The target was a GNAT family N-acetyltransferase from Viridibacillus.

Target sequence: MSINKREYKIYKVSIENIESVISLRLPLLKELGEIKSHEEELIIVKSTREYLEKALVNKEFKSYVAEINGEVVSIGIMVIFRRPPYLENLQGIEAYILNMYTVHEHRGNGLGRRILENITEESKLNGAKRIWLHASEDGKYLYEKM

Starting antibody Fv, numbered sequentially along each chain: VH: DVQLQESGPSLVKPSQTLSLTCSVTGDSKKNYIFSWIRKFPGNRLEYMGYVYYLGSKTYNPSLKSRISITRDTSKNQYYLDLNSVTTEDTATYYCANLRKGYWGQGTLVTVSA VL: DIVLTQSPATLSVTPGNSVSLSCRASQSVDEHVHWYQQKSHESPRLLIKYTHDLLSGIPSRFSGSGSGTDFTLSINSVETEDFGMYFCQQVQSLPLTFGGGTKLEIK

Predicted complex (target, then binder):
Amino acid sequence: MSINKREYKIYKVSIENIESVISLRLPLLKELGEIKSHEEELIIVKSTREYLEKALVNKEFKSYVAEINGEVVSIGIMVIFRRPPYLENLQGIEAYILNMYTVHEHRGNGLGRRILENITEESKLNGAKRIWLHASEDGKYLYEKM
Amino acid sequence: DVQLQESGPSLVKPSQTLSLTCSVTGDSKKNYIFSWIRKFPGNRLEYMGYVYYLGSKTYNPSLKSRISITRDTSKNQYYLDLNSVTTEDTATYYCANLRKGYWGQGTLVTVSA
Amino acid sequence: DIVLTQSPATLSVTPGNSVSLSCRASQSVDEHVHWYQQKSHESPRLLIKYTHDLLSGIPSRFSGSGSGTDFTLSINSVETEDFGMYFCQQVQSLPLTFGGGTKLEIK
């Protein structure tokens, strides 16, 4: 009998994971009412795949996933972007977190927190001076002063 | 448990199309990704590509003009077509779910006149 | 294409001794390297994902380490069932590529 313990592994997303990223983004988009038909789903999947193929190479897209038994069950997505510089951010590098999602049956295991910790650390390593979060997820707007 | 089985001809003549089928049995989910990999004489492994149930496909650029990977979700089958084969295409062909580590047994295809 | 160079090509070892197999990438692949075992007339068997993560059912004598361009598969106290081919695979960039393999054989 195997011990049913939290054997979740957190991985940084690479090109191998593109389809898993898309598959976990779809439930969020459906919950937000942004996808209403199968036709719209196919359009978004195609456009998202094309974006990811470029953004992973250009290091604009950063993401971490949680896996258990080869199944991706939780994801966090961050995009890194440049804006005009200002005194507190001379390189103009900022980050936006836009997709925190955990499959229902795996919620309550701390996966979102662990993924966010990895994403936050990744943004700092990439020189981001400010991290933005969309209010719809947790009702907050996050500023990080560097 | 998911099981993968490759099937198709063991001998193909040069210039013909090599066509293989991967049959998937067991508790396979619709969102699994199945890839084709081949192993040449001399133990070199080559990733060929995959197809996903939402229609996306990825091919190794070295094969892109000759390869087609398709699926039939109603039969839970995945197909490899490799056009214009030469003796250099002689290899053992595998289908696999690389994320889960599921591999078929492989099928040796020899390209010979 | 990212080239993975495995060394040595062949490694002879007496059961009970420990070994390390090397995989070097032609450019950084972060930690996106997997390790496979393949015995004669068998399919590749996934041992380790993402450099370090041992799959369920794989003996704990297997371990992996490395990052960037240099990766190592270690087998502590090699057992007779461990003999065979070992391949590394990078999953950082398309096309996915495999190393040329290291044959582990009995001394």

Nothing was measured in a lab; every structure and every effect came from computational prediction.

## Variant 1: light-chain H32R and Y50G

Light-chain His32, in CDR-L1, lay against target Lys12 and Ser14 and hydrogen-bonded to the Lys12 backbone. Light-chain Tyr50, in CDR-L2, rested on target Tyr11 and bonded to Asn17. In short, binding was likely worse than for the starting design, which remained the reference. No reliable pose emerged, but losing two rings plausibly cost packing.

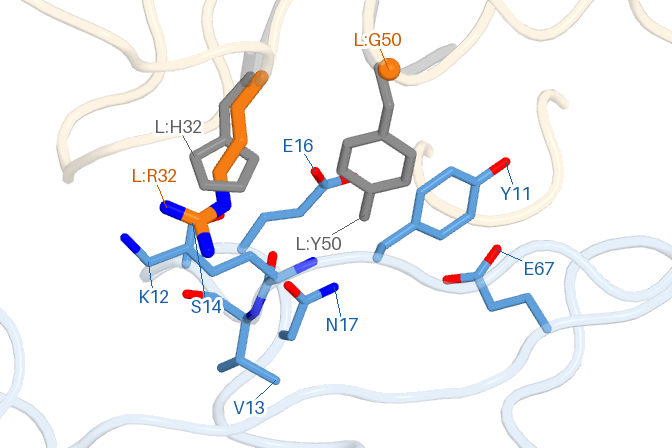
Light-chain H32R and Y50G laid onto the earlier pose near target Tyr11, Lys12, Ser14 and Asn17, with old side chains gray, new ones orange and target residues blue. Only one of the repeated predictions is pictured each time, with dashes for its possible hydrogen bonds; the text goes by what most predictions agree on, which may be fewer bonds.

## Variant 2: heavy-chain L54D and K100R

Heavy-chain Leu54, in CDR-H2, grazed target Leu26, Glu41, Leu42 and Val45. Heavy-chain Lys100, in CDR-H3, engaged the target's Asn69 backbone and Gly70 and formed a salt bridge with Glu71. The predicted effect was about neutral, and the reference stood.

Asp54 gained a salt bridge to target Arg49, while Arg100 only brushed its neighbours. Elsewhere, hydrogen bonds to target Glu53 appeared and one to Glu19 disappeared, so gains and losses may have cancelled.

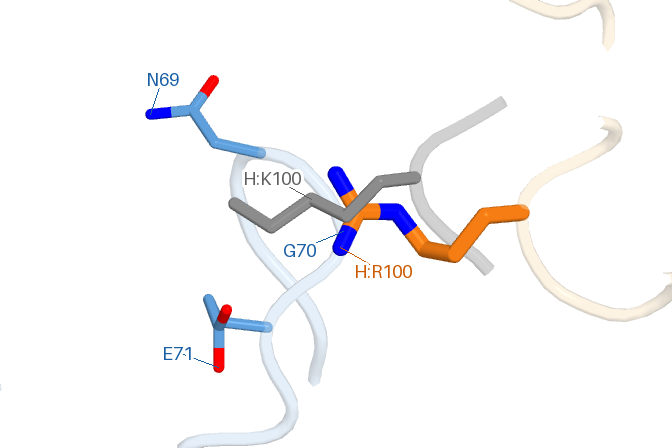
Heavy-chain K100R beside target Asn69, Gly70 and Glu71.

## Variant 3: heavy-chain K100R and light-chain D53A

Heavy-chain Lys100 paired with target Glu71, while light-chain Asp53, in CDR-L2, paired with target Lys9 and hydrogen-bonded to Tyr11. Against the reference, these mutations were predicted to give a poorer binder. The variant could not be placed confidently. Alanine lacks the carboxylate that made both Asp53 bonds, a plausible cost, though never tested alone.

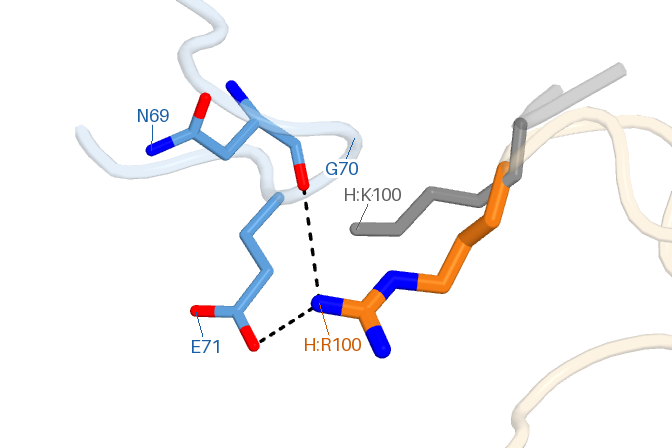
Heavy-chain K100R with target Asn69, Gly70 and Glu71.

## Variant 4: light-chain H32L and V91Q

Light-chain His32 covered target Lys12 and Ser14. Light-chain Val91, in CDR-L3, sat against target Glu16 and bonded through its backbone to Ser14. The mutations made the modelled binder less sticky toward the target. Its pose was uncertain; leucine may have imitated a flat ring poorly, or glutamine may have crowded a site suited to compact valine.

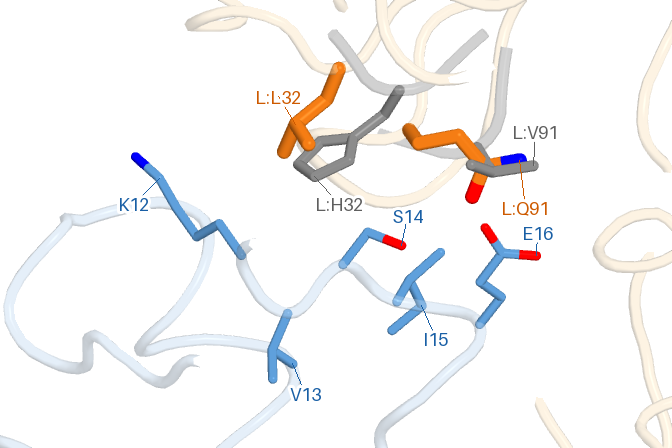
Light-chain V91Q and H32L along target Lys12 through Glu16.

## Variant 5: heavy-chain Y52L and S56H, light-chain D30W

In heavy-chain CDR-H2, Tyr52 leaned on target Glu19, and Ser56 hydrogen-bonded to target Glu19 and Arg49. Light-chain Asp30, in CDR-L1, formed a salt bridge with target Lys12. Predicted affinity went down. Without a dependable pose, the added bulk, the lost tyrosine ring and the lost charge all remained suspects.

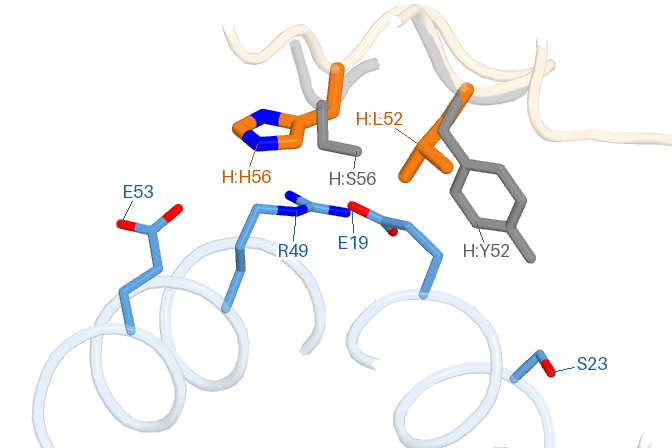
Heavy-chain S56H and Y52L laid onto the earlier pose near target Glu19, Ser23, Arg49 and Glu53.

## Variant 6: heavy-chain R99M, light-chain D30K and H34N

Heavy-chain Arg99, in CDR-H3, paired with target Glu67, bonded to Ser20 and touched Gly70. In light-chain CDR-L1, Asp30 paired with target Lys12 and His34 bonded to target Glu16. Together the mutations probably impaired binding. The new contacts were unresolved, but removing one charge and reversing another presumably sacrificed both salt bridges.

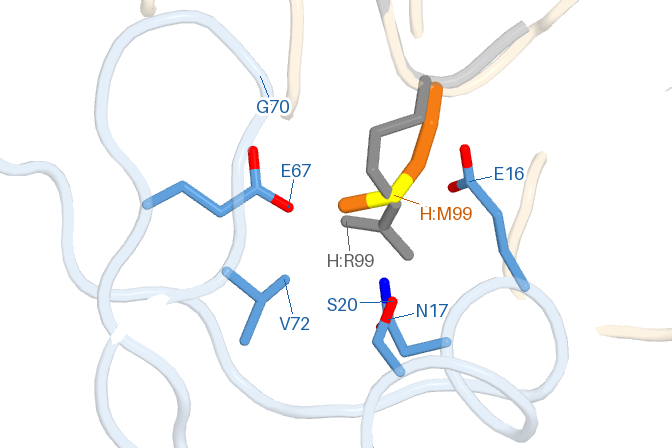
Heavy-chain R99M laid onto the earlier pose near target Ser20, Glu67 and Gly70.

## Variant 7: heavy-chain Y52Q and light-chain L94N

Heavy-chain Tyr52 contacted target Glu19, and light-chain Leu94, in CDR-L3, contacted target Ile15. The short version was likely worse binding. No pose was trustworthy, though polar amides would be expected to replace aromatic and hydrophobic packing poorly.

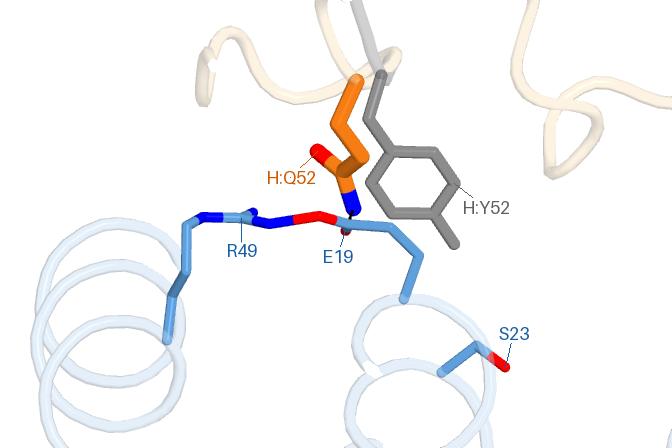
Heavy-chain Y52Q near target Glu19, Ser23 and Arg49.

## Variant 8: heavy-chain L98I and K100R, light-chain L94Y

In heavy-chain CDR-H3, Leu98 had no consistent target contact and Lys100 engaged target Asn69 through Glu71. Light-chain Leu94 rested on target Ile15. The computed effect was favorable for binding, and all three mutations entered the reference.

Ile98 grazed target Glu16, Arg100 lay against target Gly70 and bonded to its backbone, and Tyr94 kept the contact with target Ile15. Tyrosine may have preserved a packing surface that asparagine could not offer, but no single mutation could be credited.

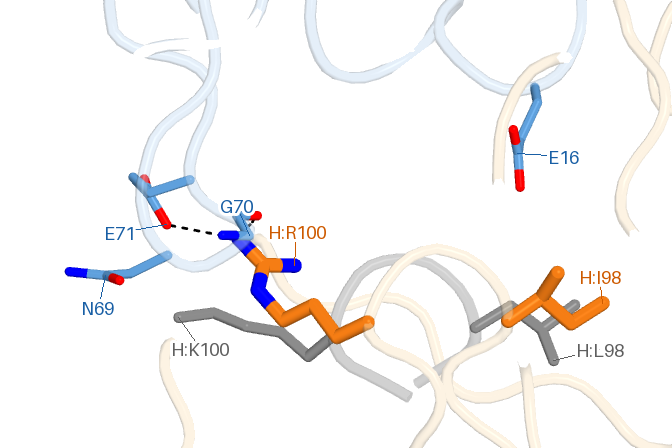
Heavy-chain K100R and L98I with target Glu16, Asn69, Gly70 and Glu71.

## Variant 9: heavy-chain K29R and light-chain H32S

In the new reference, heavy-chain Lys29, in CDR-H1, formed a salt bridge with target Glu71, and light-chain His32 still covered target Lys12 and Ser14. The pair was predicted to leave a far poorer binder, with no settled pose. Since arginine kept the charge, losing the histidine ring seemed the likelier cause, although the two were not separated.

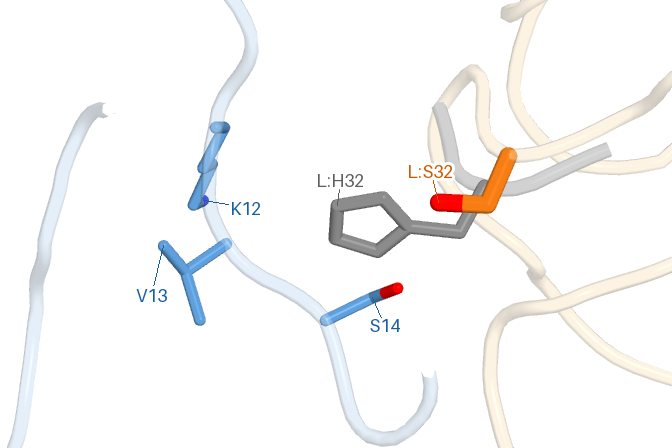
Light-chain H32S beside target Lys12, Val13 and Ser14.

## Variant 10: heavy-chain L54D and S56G

Heavy-chain Leu54 now sat against target Val45, while heavy-chain Ser56 bonded to target Glu19 and Arg49. These mutations rendered the binder far stickier in the prediction, and both were carried forward.

Asp54 nestled against the target helix at Val45 and Lys46, bonded to the Lys46 backbone and paired with Arg49, which the binder's Gly56 only skimmed. Heavy-chain Tyr52 gained packing with target Ile22 and Val45, and the heavy-chain Ile33 backbone bonded to target Glu19, although heavy-chain Arg100 lost target Gly70. L54D had brought no net gain in variant 2, so small, flexible glycine may have helped the loop settle, but the backgrounds also differed.

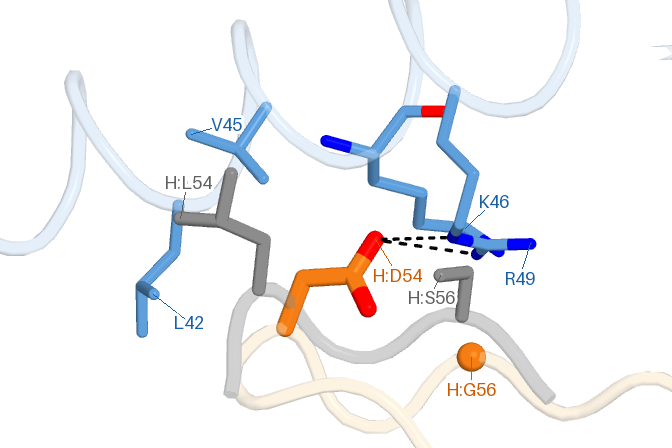
Heavy-chain L54D and S56G, with the old binder laid onto the new pose, near target Leu42, Val45, Lys46 and Arg49.

## Variant 11: heavy-chain Y32K and light-chain Q92D

Heavy-chain Tyr32, in CDR-H1, lightly touched target Glu19 and Glu71, and light-chain Gln92, in CDR-L3, brushed target Ser14 and Ile15. Predicted affinity fell, and the reference stayed.

Lys32 met target Glu19 and Asp92 formed a salt bridge with target Lys59. However, heavy-chain Ile33 and Tyr52 lost packing with target Glu19 and Val45, respectively, and heavy-chain Tyr53 lost its bond to target Glu41. Those losses apparently outweighed the local gains.

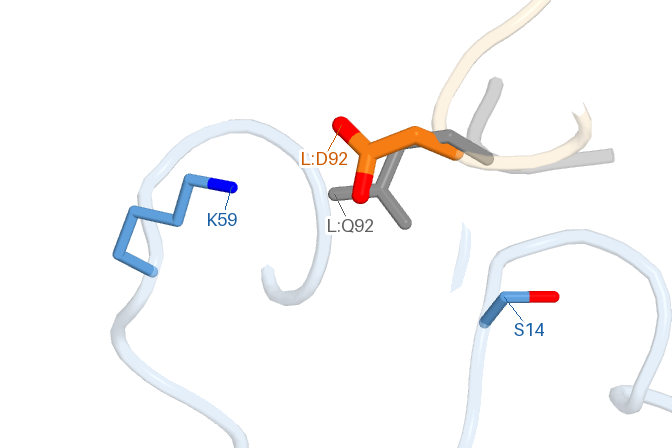
Light-chain Q92D with target Ser14 and Lys59.

## Variant 12: heavy-chain Y32D, light-chain D53S and Q92D

Heavy-chain Tyr32 and light-chain Gln92 made the same glancing contacts, while light-chain Asp53 lay against target Lys9 and Tyr11, bonding to the latter. The combination probably weakened binding and was dropped.

Asp32 found no lasting partner, Ser53 merely grazed target Lys9, and Asp92 hardly reached target Ile15 and Lys59. Heavy-chain Tyr52 also lost target Ile22 and Val45, suggesting that both chains had loosened their grip.

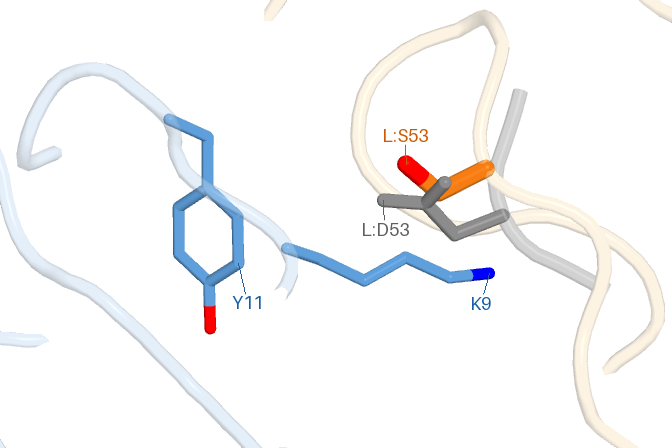
Light-chain D53S beside target Lys9 and Tyr11.

## Variant 13: heavy-chain D54M and R99N

Heavy-chain Asp54 held target Val45, Lys46 and Arg49. Heavy-chain Arg99 contacted target Glu16 and bridged Glu19 and Glu67. The verdict was likely far worse binding. No convincing pose remained, plausibly because two neutral side chains could not sustain those salt bridges.

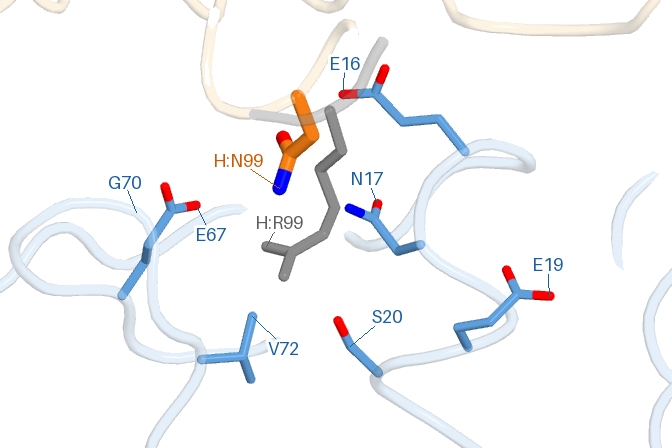
Heavy-chain R99N among target Glu16, Glu19, Ser20 and Glu67.

## Variant 14: heavy-chain F34W and light-chain H32F

Heavy-chain Phe34, in CDR-H1, made no stable target contact. Light-chain His32 lay on target Lys12 and Ser14 and bonded to the Lys12 backbone. The predicted effect on binding was favorable, and this variant became the reference.

Light-chain Phe32 gave up the hydrogen bond but spread across target Lys12, Val13 and Ser14. Alongside the arginine, leucine and serine variants, this suggested that a flat ring mattered more than the bond. Heavy-chain Lys30 also gained a salt bridge to target Glu71. Heavy-chain Trp34 had no regular target partner, so contacts could not explain any contribution it made.

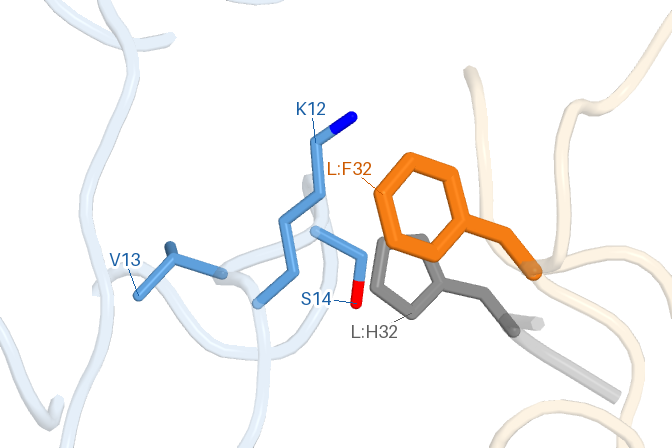
Light-chain H32F against target Lys12, Val13 and Ser14.

## What the predictions favored

Variant 14 was the overall best, predicted to bind far better than the start. It carried heavy-chain F34W, L54D, S56G, L98I and K100R, with light-chain H32F and L94Y.

Final sequence: VH: DVQLQESGPSLVKPSQTLSLTCSVTGDSKKNYIWSWIRKFPGNRLEYMGYVYYDGGKTYNPSLKSRISITRDTSKNQYYLDLNSVTTEDTATYYCANIRRGYWGQGTLVTVSA VL: DIVLTQSPATLSVTPGNSVSLSCRASQSVDEFVHWYQQKSHESPRLLIKYTHDLLSGIPSRFSGSGSGTDFTLSINSVETEDFGMYFCQQVQSYPLTFGGGTKLEIK

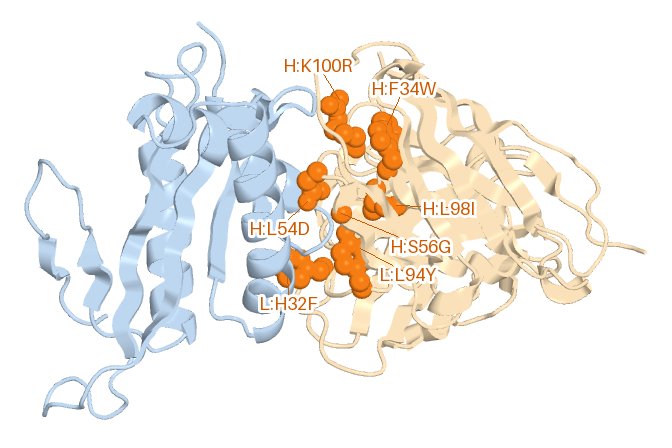
The whole final complex, with the target pale blue, the binder pale orange and side chains that differ from the start as orange spheres.

On the heavy chain, the predictions favored complementary charges supported by aromatic packing. Aspartate at 54, accompanied by glycine at 56, suited target Arg49, while tyrosines at 52 and 53 covered the helical surface around target Val45. Arginine at 99 matched target Glu19 and Glu67, and basic residues at 30 and 100 matched target Glu71.

On the light chain, they favored a flat ring at 32 over target Lys12 through Ser14, tyrosine at 50 and aspartate at 53 beside target Tyr11, histidine at 34 and compact valine at 91 by target Glu16, and a substantial hydrophobic face at 94 for target Ile15.

They disfavored combinations that removed those rings or charges, or that bought a peripheral salt bridge at the expense of existing packing. Because every variant combined mutations, each single-position preference remained an inference.